A minibinder against bacterial ribosomal protein uS8

The binder covered a surface of the small ribosomal subunit protein uS8 made largely of loops, bordered by helices and strands. The structures and outcomes described here were computed, and no effect on binding has been tested by experiment.

Target sequence: MLTDPIADFLTRIRNAQRARLGSVMTFHSGTNERIAKILKQEGFITDYAVKTDEQQKMKKQIDITLRYSSTMTPVIQGIKRMSTPGRRKYANREELEKNLKTFQTTIVSTSKGVLTDREAVEANVGGELLCQVS

Starting binder, 80 residues: DEELRREVLEEFRRLIREHPEDDVHIFYQNGRIIPIGKEAEAFKRIYKRMGKELRKKFEKIAEKEKDKTLSEIVEALEKE

Here is the predicted structure of the unmutated complex.
């Protein structure tokens, strides 16, 4: 669905992992790049790189290097889109703190940037809930 | 304390013994344990019961670029 570039980004990752691919190319956006940075930071992906599409030369893409266990089980076990253009979802700092979970990361768009729920609580901010990764 | 430590380690040994083909793989990154595998949910239940000291030891052993199995970590903990 082109109306939600974040949802498209997450779907491409999910599908590539189901297929056990080593990497997946996705369309670039500033927000998608910031999400990729958090996925790498938190250990859900091995790496990402911003690349120019050779065929179009002017359009950027993000090349995501997917991460698997030694037995080829994907490290990402679930990705959930939260706030969408048709139904926005927000949380303040108190709500984020109350809902922190050990084995789940919520990615939040805040006035201080795109952060994890833990980082947002530490920075004393709330924001728009973009997605959850487990 | 030692009683809780013993209980937790025995629960991990039981999980490993009952599921020899489905061992849990453990990543550690940015202060977080990422358990993966068919029995990851059972692992999470046991892990939440760990005291601070045992948790720190567990995480120190898990702290690598490459995943370790739960079996490997438990074996290392028992040698202490």

Two binder strands supplied most of the initial contacts. The first laid Phe27 against target Arg67, Ser69 and Val75, and the second set Ile34 and Ile36 against that same valine. Its Arg32 formed a salt bridge with target Glu42, while the binder's second helix helped surround target Phe103. Each variant was made from the best design so far, called the reference, and compared with it.

1. Introduced into the starting binder, phenylalanine 27 to glutamine, isoleucine 36 to tyrosine and lysine 44 to methionine were a large predicted setback for binding. No reliable complex emerged. Binder Phe27 and Ile36 had both covered target Val75, which a polar amide and a bulky phenol may have suited poorly.

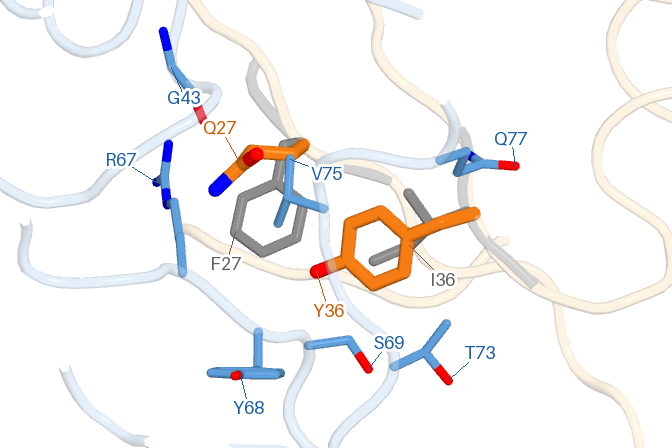
Tyrosine 36 and glutamine 27, overlaid on the earlier pose near target Val75, with old side chains gray, new ones orange and target residues blue. The close-ups each come from a single predicted structure, whose polar contacts are dashed; only those that persist from model to model count as bonds in the text.

2. Per the model, glutamine 29 to glycine, glutamate 39 to glutamine and alanine 40 to arginine probably boosted affinity. Arg40, in the second helix, gained packing and a hydrogen bond with target Gln77, beyond alanine's reach. Gly29 largely gave up contact with target Glu42 and Gly43, and position 39 remained without a steady partner. Binder Arg32 exchanged its salt bridge to target Glu42 for one to Asp117. All three substitutions were carried forward.

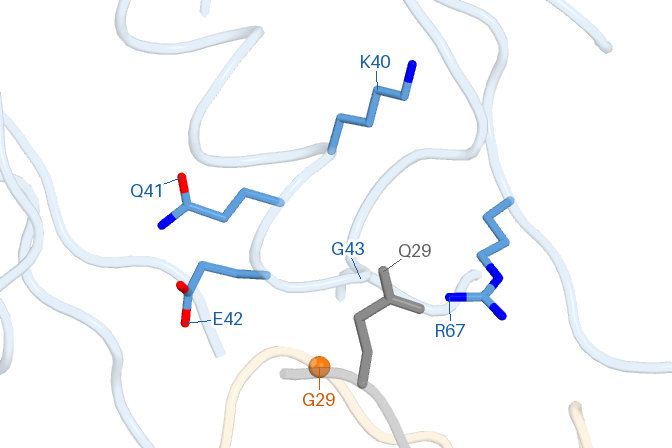
Glutamine 29 to glycine, beside target Glu42 and Gly43.

3. Relative to the reference, phenylalanine 27 to serine, arginine 32 to histidine and isoleucine 36 to asparagine greatly weakened the predicted association. The binder could not be placed with confidence. Two nonpolar contacts with target Val75 had been replaced, and histidine probably lacked the reach for arginine's hydrogen bonds to target Thr102, Gln104 and Thr105.

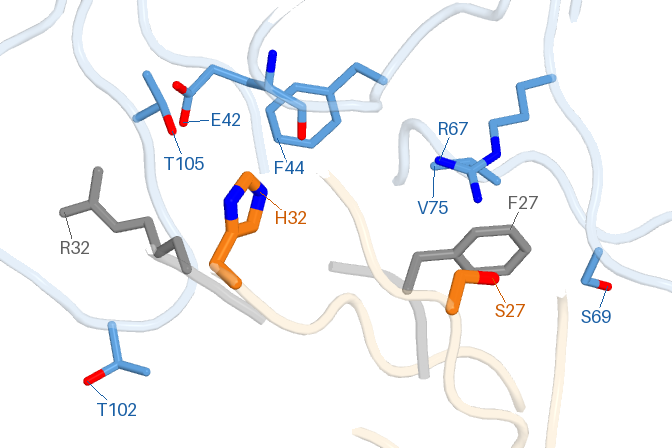
Histidine 32 and serine 27, with target Val75, Thr102 and Thr105.

4. Together, histidine 25 to proline, glycine 29 to asparagine and isoleucine 34 to leucine were a major setback for modelled binding. The pose became uncertain. Proline removes a backbone hydrogen-bond donor and may have disturbed the first strand, while leucine branches differently from the isoleucine that had fitted against target Phe44 and Val75.

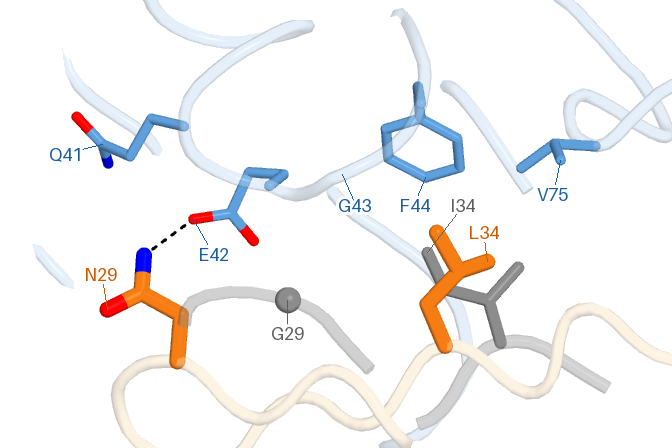
Leucine 34 and asparagine 29, near target Glu42, Phe44 and Val75.

5. By the model's estimate, glutamate 21 to phenylalanine, histidine 25 to glutamate, arginine 32 to lysine and isoleucine 36 to valine probably raised affinity. Glu25 hydrogen-bonded to target Ser70, while binder Asp67 left that serine for a salt bridge with target Arg67. Lys32 kept bonds to target Gln104 and Thr105 but lost those to Thr102 and Asp117. The smaller Val36 still covered target Thr73 and Val75, and the neighboring Pro35 backbone gained a bond to target Gln77. Phe21 made no steady contact. This variant became the reference.

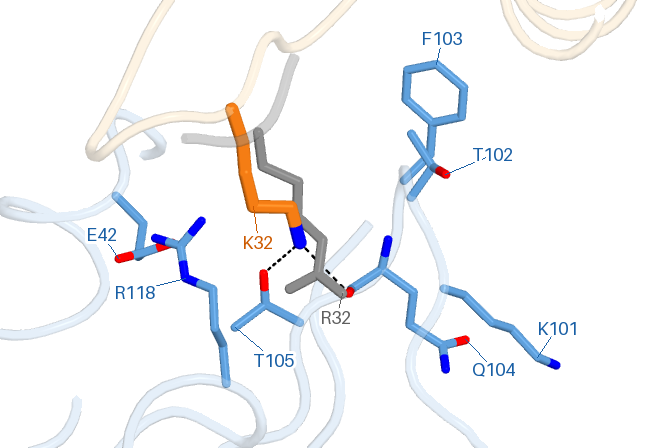
Arginine 32 to lysine, beside target Gln104, Thr105 and Arg118.

6. Against that reference, glutamate 25 to histidine, lysine 32 to arginine and lysine 44 to glutamate strengthened the predicted association. Arginine, with more hydrogen-bond donors than lysine, again reached the backbone of target Thr102, despite the like charge of target Arg118 nearby. His25 kept only the contact with target Ser69, and Glu44 lay against target Phe103 as lysine had. Binder Arg40 moved its hydrogen bond from target Gln77 to the Phe103 backbone, and the binder's Gly37 backbone bonded to Gln77. All three were retained, their separate contributions unresolved.

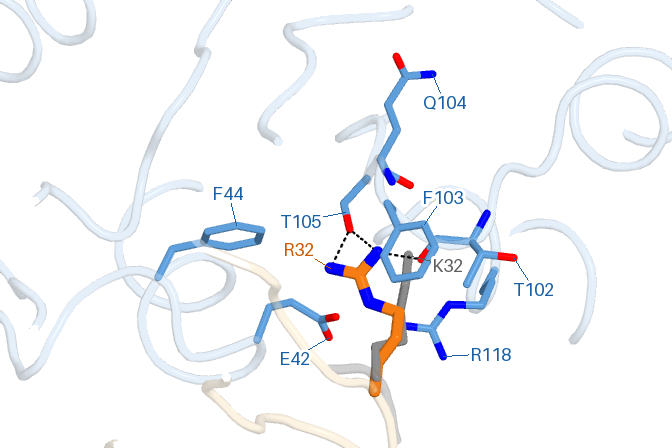
Lysine 32 to arginine, beside target Thr102, Gln104, Thr105 and Arg118.

7. Introduced together, asparagine 30 to serine, proline 35 to isoleucine, arginine 40 to valine and lysine 66 to leucine were a severe predicted setback. Ser30 lost the hydrogen bond to target Glu42, though its backbone bonded to Gln41. Val40 scarcely reached target Gln77 and lost the bond to Phe103. Positions 35 and 66 kept their contacts, so the shortened side chains at 30 and 40 were the likelier causes.

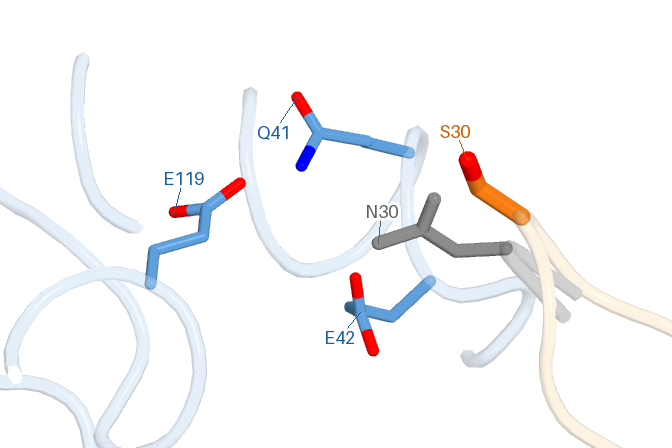
Asparagine 30 to serine, near target Gln41 and Glu42.

8. Per the model, tyrosine 28 to glutamine, isoleucine 33 to alanine and valine 36 to isoleucine probably lowered affinity sharply. Ala33 withdrew most of its contact from target Phe103, plausibly leaving the ring less covered. Ile36 met the same target residues as valine, and position 28 remained peripheral, although effects on the binder's own fold could not be excluded.

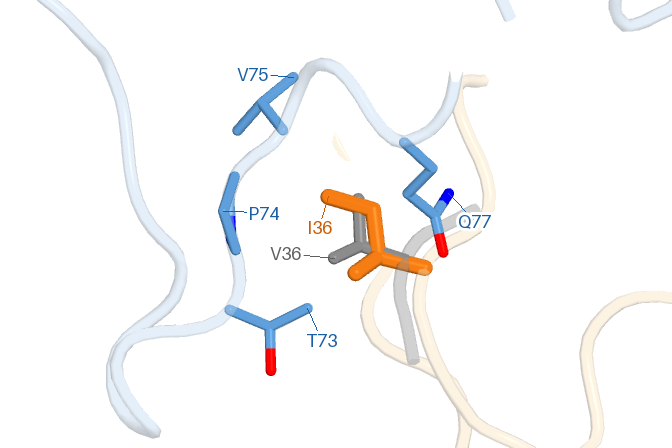
Valine 36 to isoleucine, against target Thr73, Val75 and Gln77.

9. Relative to the reference, arginine 40 to glycine, glutamate 44 to aspartate and lysine 66 to tyrosine weakened the predicted association. Gly40 lost both the packing against target Gln77 and the bond to the Phe103 backbone, and glycine also tends to destabilize helices. Asp44 still met target Phe103 and Tyr66 only grazed target Arg67, which pointed to position 40 without isolating it.

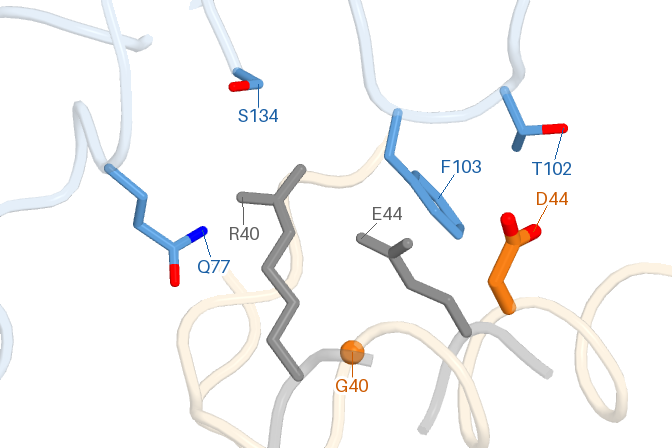
Glycine 40 and aspartate 44, near target Gln77 and Phe103.

10. In this binder, histidine 25 to serine, asparagine 30 to tyrosine, arginine 32 to histidine and valine 36 to isoleucine were a large setback for computed binding. No dependable pose was found. Asn30 and Arg32 had hydrogen-bonded to target Glu42 and Thr105, respectively, and rings may have been unable to reproduce that geometry.

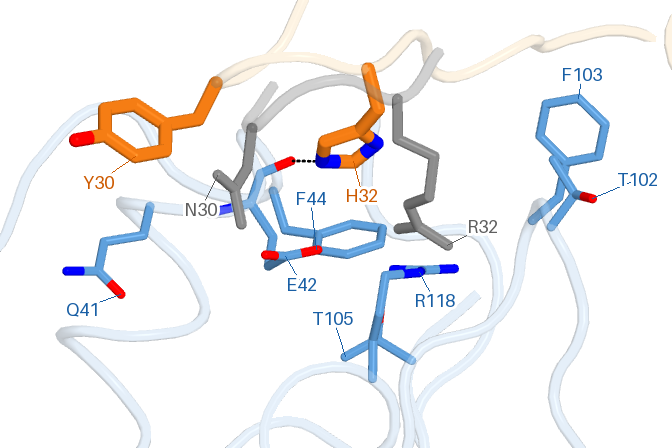
Histidine 32 and tyrosine 30, with target Glu42, Thr102 and Thr105.

11. According to the model, phenylalanine 27 to tyrosine, isoleucine 34 to leucine, phenylalanine 43 to tyrosine and lysine 66 to arginine probably reduced affinity greatly. Although each substitution was conservative, the binding mode became uncertain. Positions 43 and 66 had been marginal to the interface, suggesting that the contacts of 27 and 34 around target Val75 depended on exact shape.

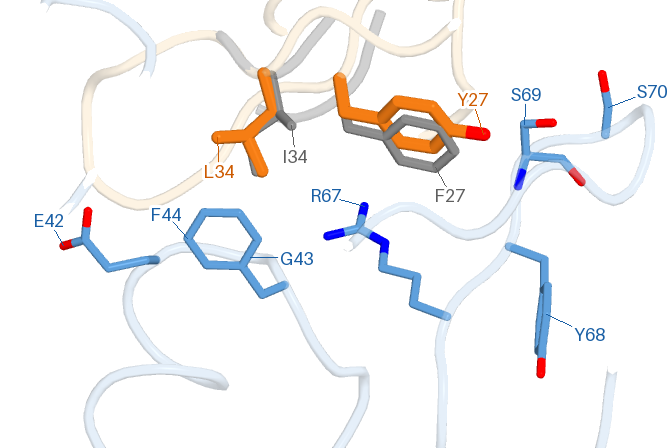
Tyrosine 27 and leucine 34, near target Gly43, Phe44, Arg67 and Ser69.

12. Compared with the reference, isoleucine 34 to aspartate, phenylalanine 43 to methionine and glutamate 44 to valine greatly weakened the modelled association. No convincing complex formed. In the earlier pose, Asp34 would have placed a charge against target Phe44 and Val75, probably shedding water without gaining a partner.

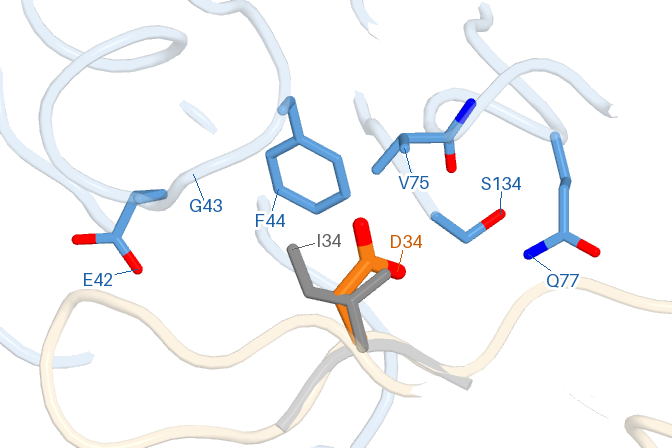
Isoleucine 34 to aspartate, overlaid on the earlier pose near target Phe44 and Val75.

13. Combined, isoleucine 33 to methionine, arginine 40 to phenylalanine, tyrosine 47 to leucine and aspartate 67 to asparagine were a major predicted setback. The pose was unresolved. The first three altered residues around target Phe103, and the fourth removed the charge from a loop residue that had hydrogen-bonded to target Ser70. Either site could have contributed.

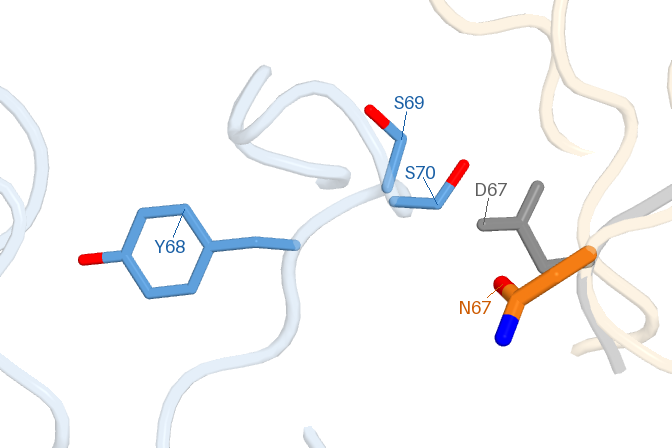
Aspartate 67 to asparagine, overlaid on the earlier pose beside target Ser69 and Ser70.

14. Per the model, histidine 25 to proline, phenylalanine 27 to proline, valine 36 to asparagine and lysine 66 to proline probably cut affinity steeply. The binder found no reliable position. Two prolines may have distorted the strand facing target Ser69, while asparagine put a polar group where valine had covered target Val75.

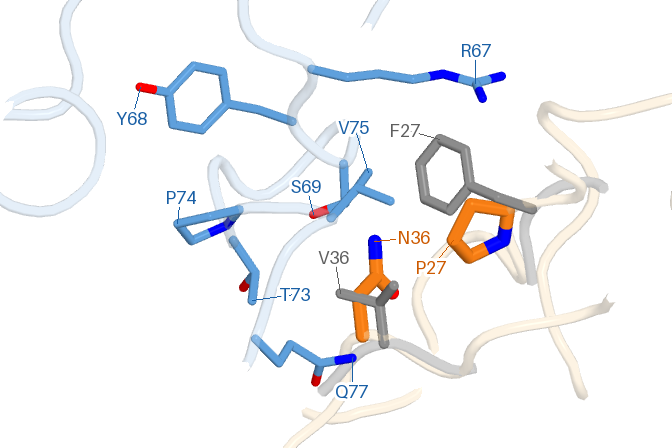
Proline 27 and asparagine 36, overlaid on the earlier pose near target Ser69 and Val75.

15. Relative to the reference, arginine 32 to methionine, isoleucine 34 to alanine, glutamate 44 to tryptophan and tyrosine 47 to leucine severely weakened the predicted association. Without a trustworthy pose, causes could only be inferred. Methionine could not donate arginine's hydrogen bonds, alanine offered little to target Phe44 and Val75, and the helix substitutions reshaped the surroundings of target Phe103.

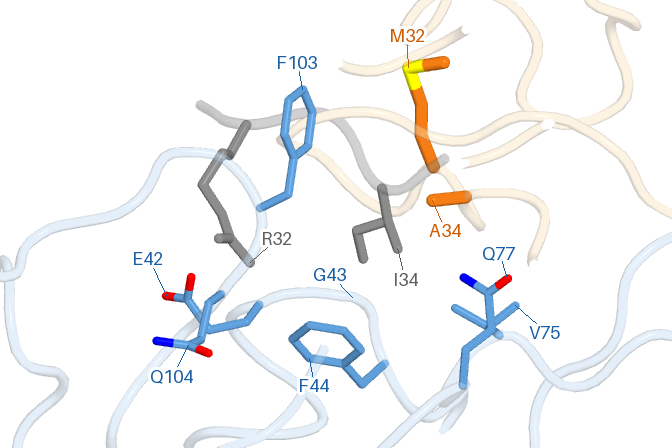
Methionine 32 and alanine 34, overlaid on the earlier pose near target Phe44, Val75 and Gln104.

16. Introduced into the reference, histidine 25 to proline, phenylalanine 27 to proline, valine 36 to asparagine and arginine 40 to alanine were a large setback for modelled binding. The complex was again poorly defined. The three strand substitutions shared with variant 14 were the likely cause, since the starting design had accommodated Ala40.

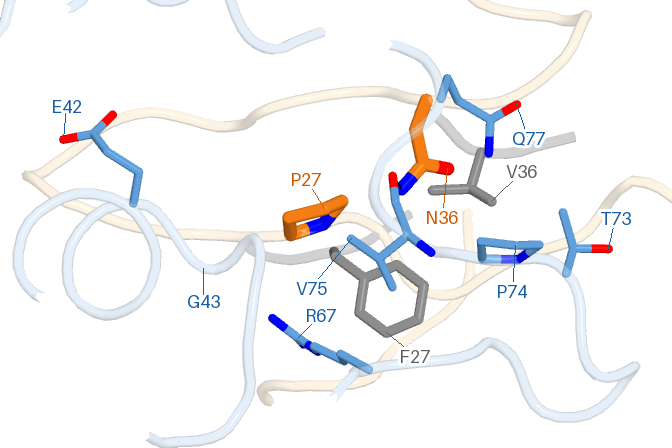
Asparagine 36 and proline 27, with target Arg67, Thr73 and Val75.

17. In the model, isoleucine 34 to serine, tyrosine 47 to tryptophan and aspartate 67 to glutamine probably lowered affinity greatly. Ser34 lost target Gly43 and Val75 and only brushed Phe44. Gln67 lost the hydrogen bonds to target Ser70, and binder Arg32 lost its bond to target Thr105. Trp47 still lay against target Phe103, so the damage probably arose at the other sites.

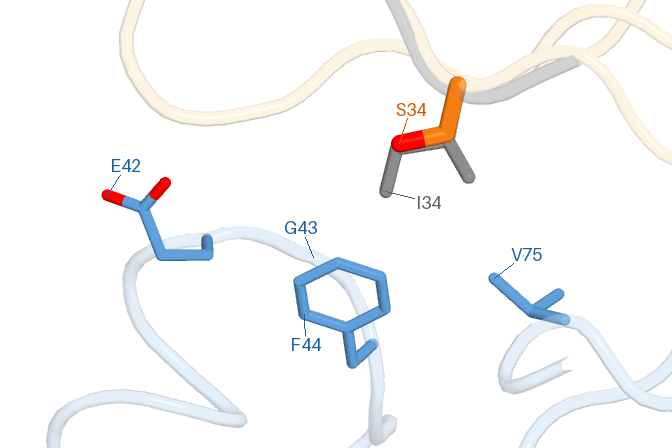
Isoleucine 34 to serine, near target Gly43, Phe44 and Val75.

18. Against the reference, histidine 25 to threonine, arginine 32 to phenylalanine and aspartate 67 to leucine greatly weakened the predicted association. No credible pose remained. Nonpolar side chains at 32 and 67 could not supply the earlier hydrogen bonds to target Thr105 and Ser70, which may have anchored the interface.

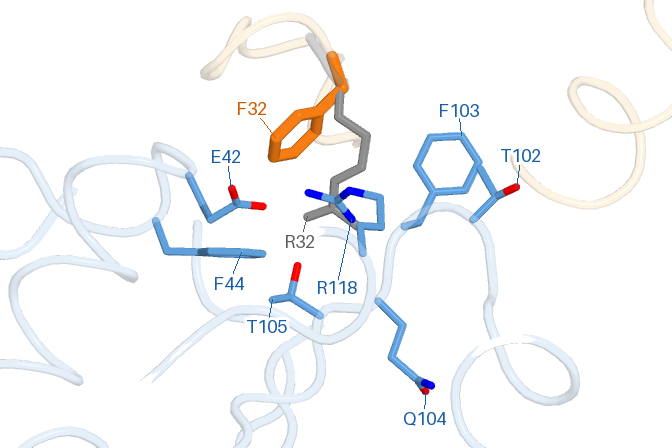
Arginine 32 to phenylalanine, near target Thr102, Gln104 and Thr105.

Variant 6 was the best design overall, with a confidently modelled interface and predicted binding far better than at the start. It differed from the starting binder by Phe21, Gly29, Val36, Gln39, Arg40 and Glu44.

Final binder: DEELRREVLEEFRRLIREHPFDDVHIFYGNGRIIPVGKQREAFERIYKRMGKELRKKFEKIAEKEKDKTLSEIVEALEKE

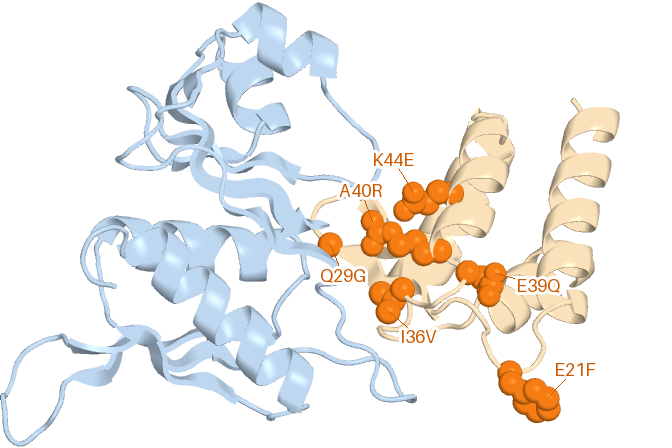
The final complex, with the target pale blue, the binder pale orange and side chains that differ from the start as orange spheres.

Because substitutions always came in groups, the preferences at single positions remain inferences. The predictions favored nonpolar cover for target Val75 and its neighbors, from binder Phe27, Ile34 and a small branched residue at 36, valine in the best designs. Around target Phe103 they favored keeping binder Ile33, Pro35 and Tyr47, with long side chains at 44 and 48.

At the polar margins, they favored arginine, or alternatively lysine, at binder position 32 for target Gln104 and Thr105, and Arg40 for target Gln77 and the Phe103 backbone. Binder Asn30 suited target Glu42, while Asp67 and histidine or glutamate at 25 suited target Ser69 and Ser70. The predictions disfavored prolines in the first strand, polar or undersized residues against target Val75, and the loss of a long, positive hydrogen-bond donor at 32. Even close analogues at binder positions 27 and 34 appeared only in variants predicted to bind far more weakly.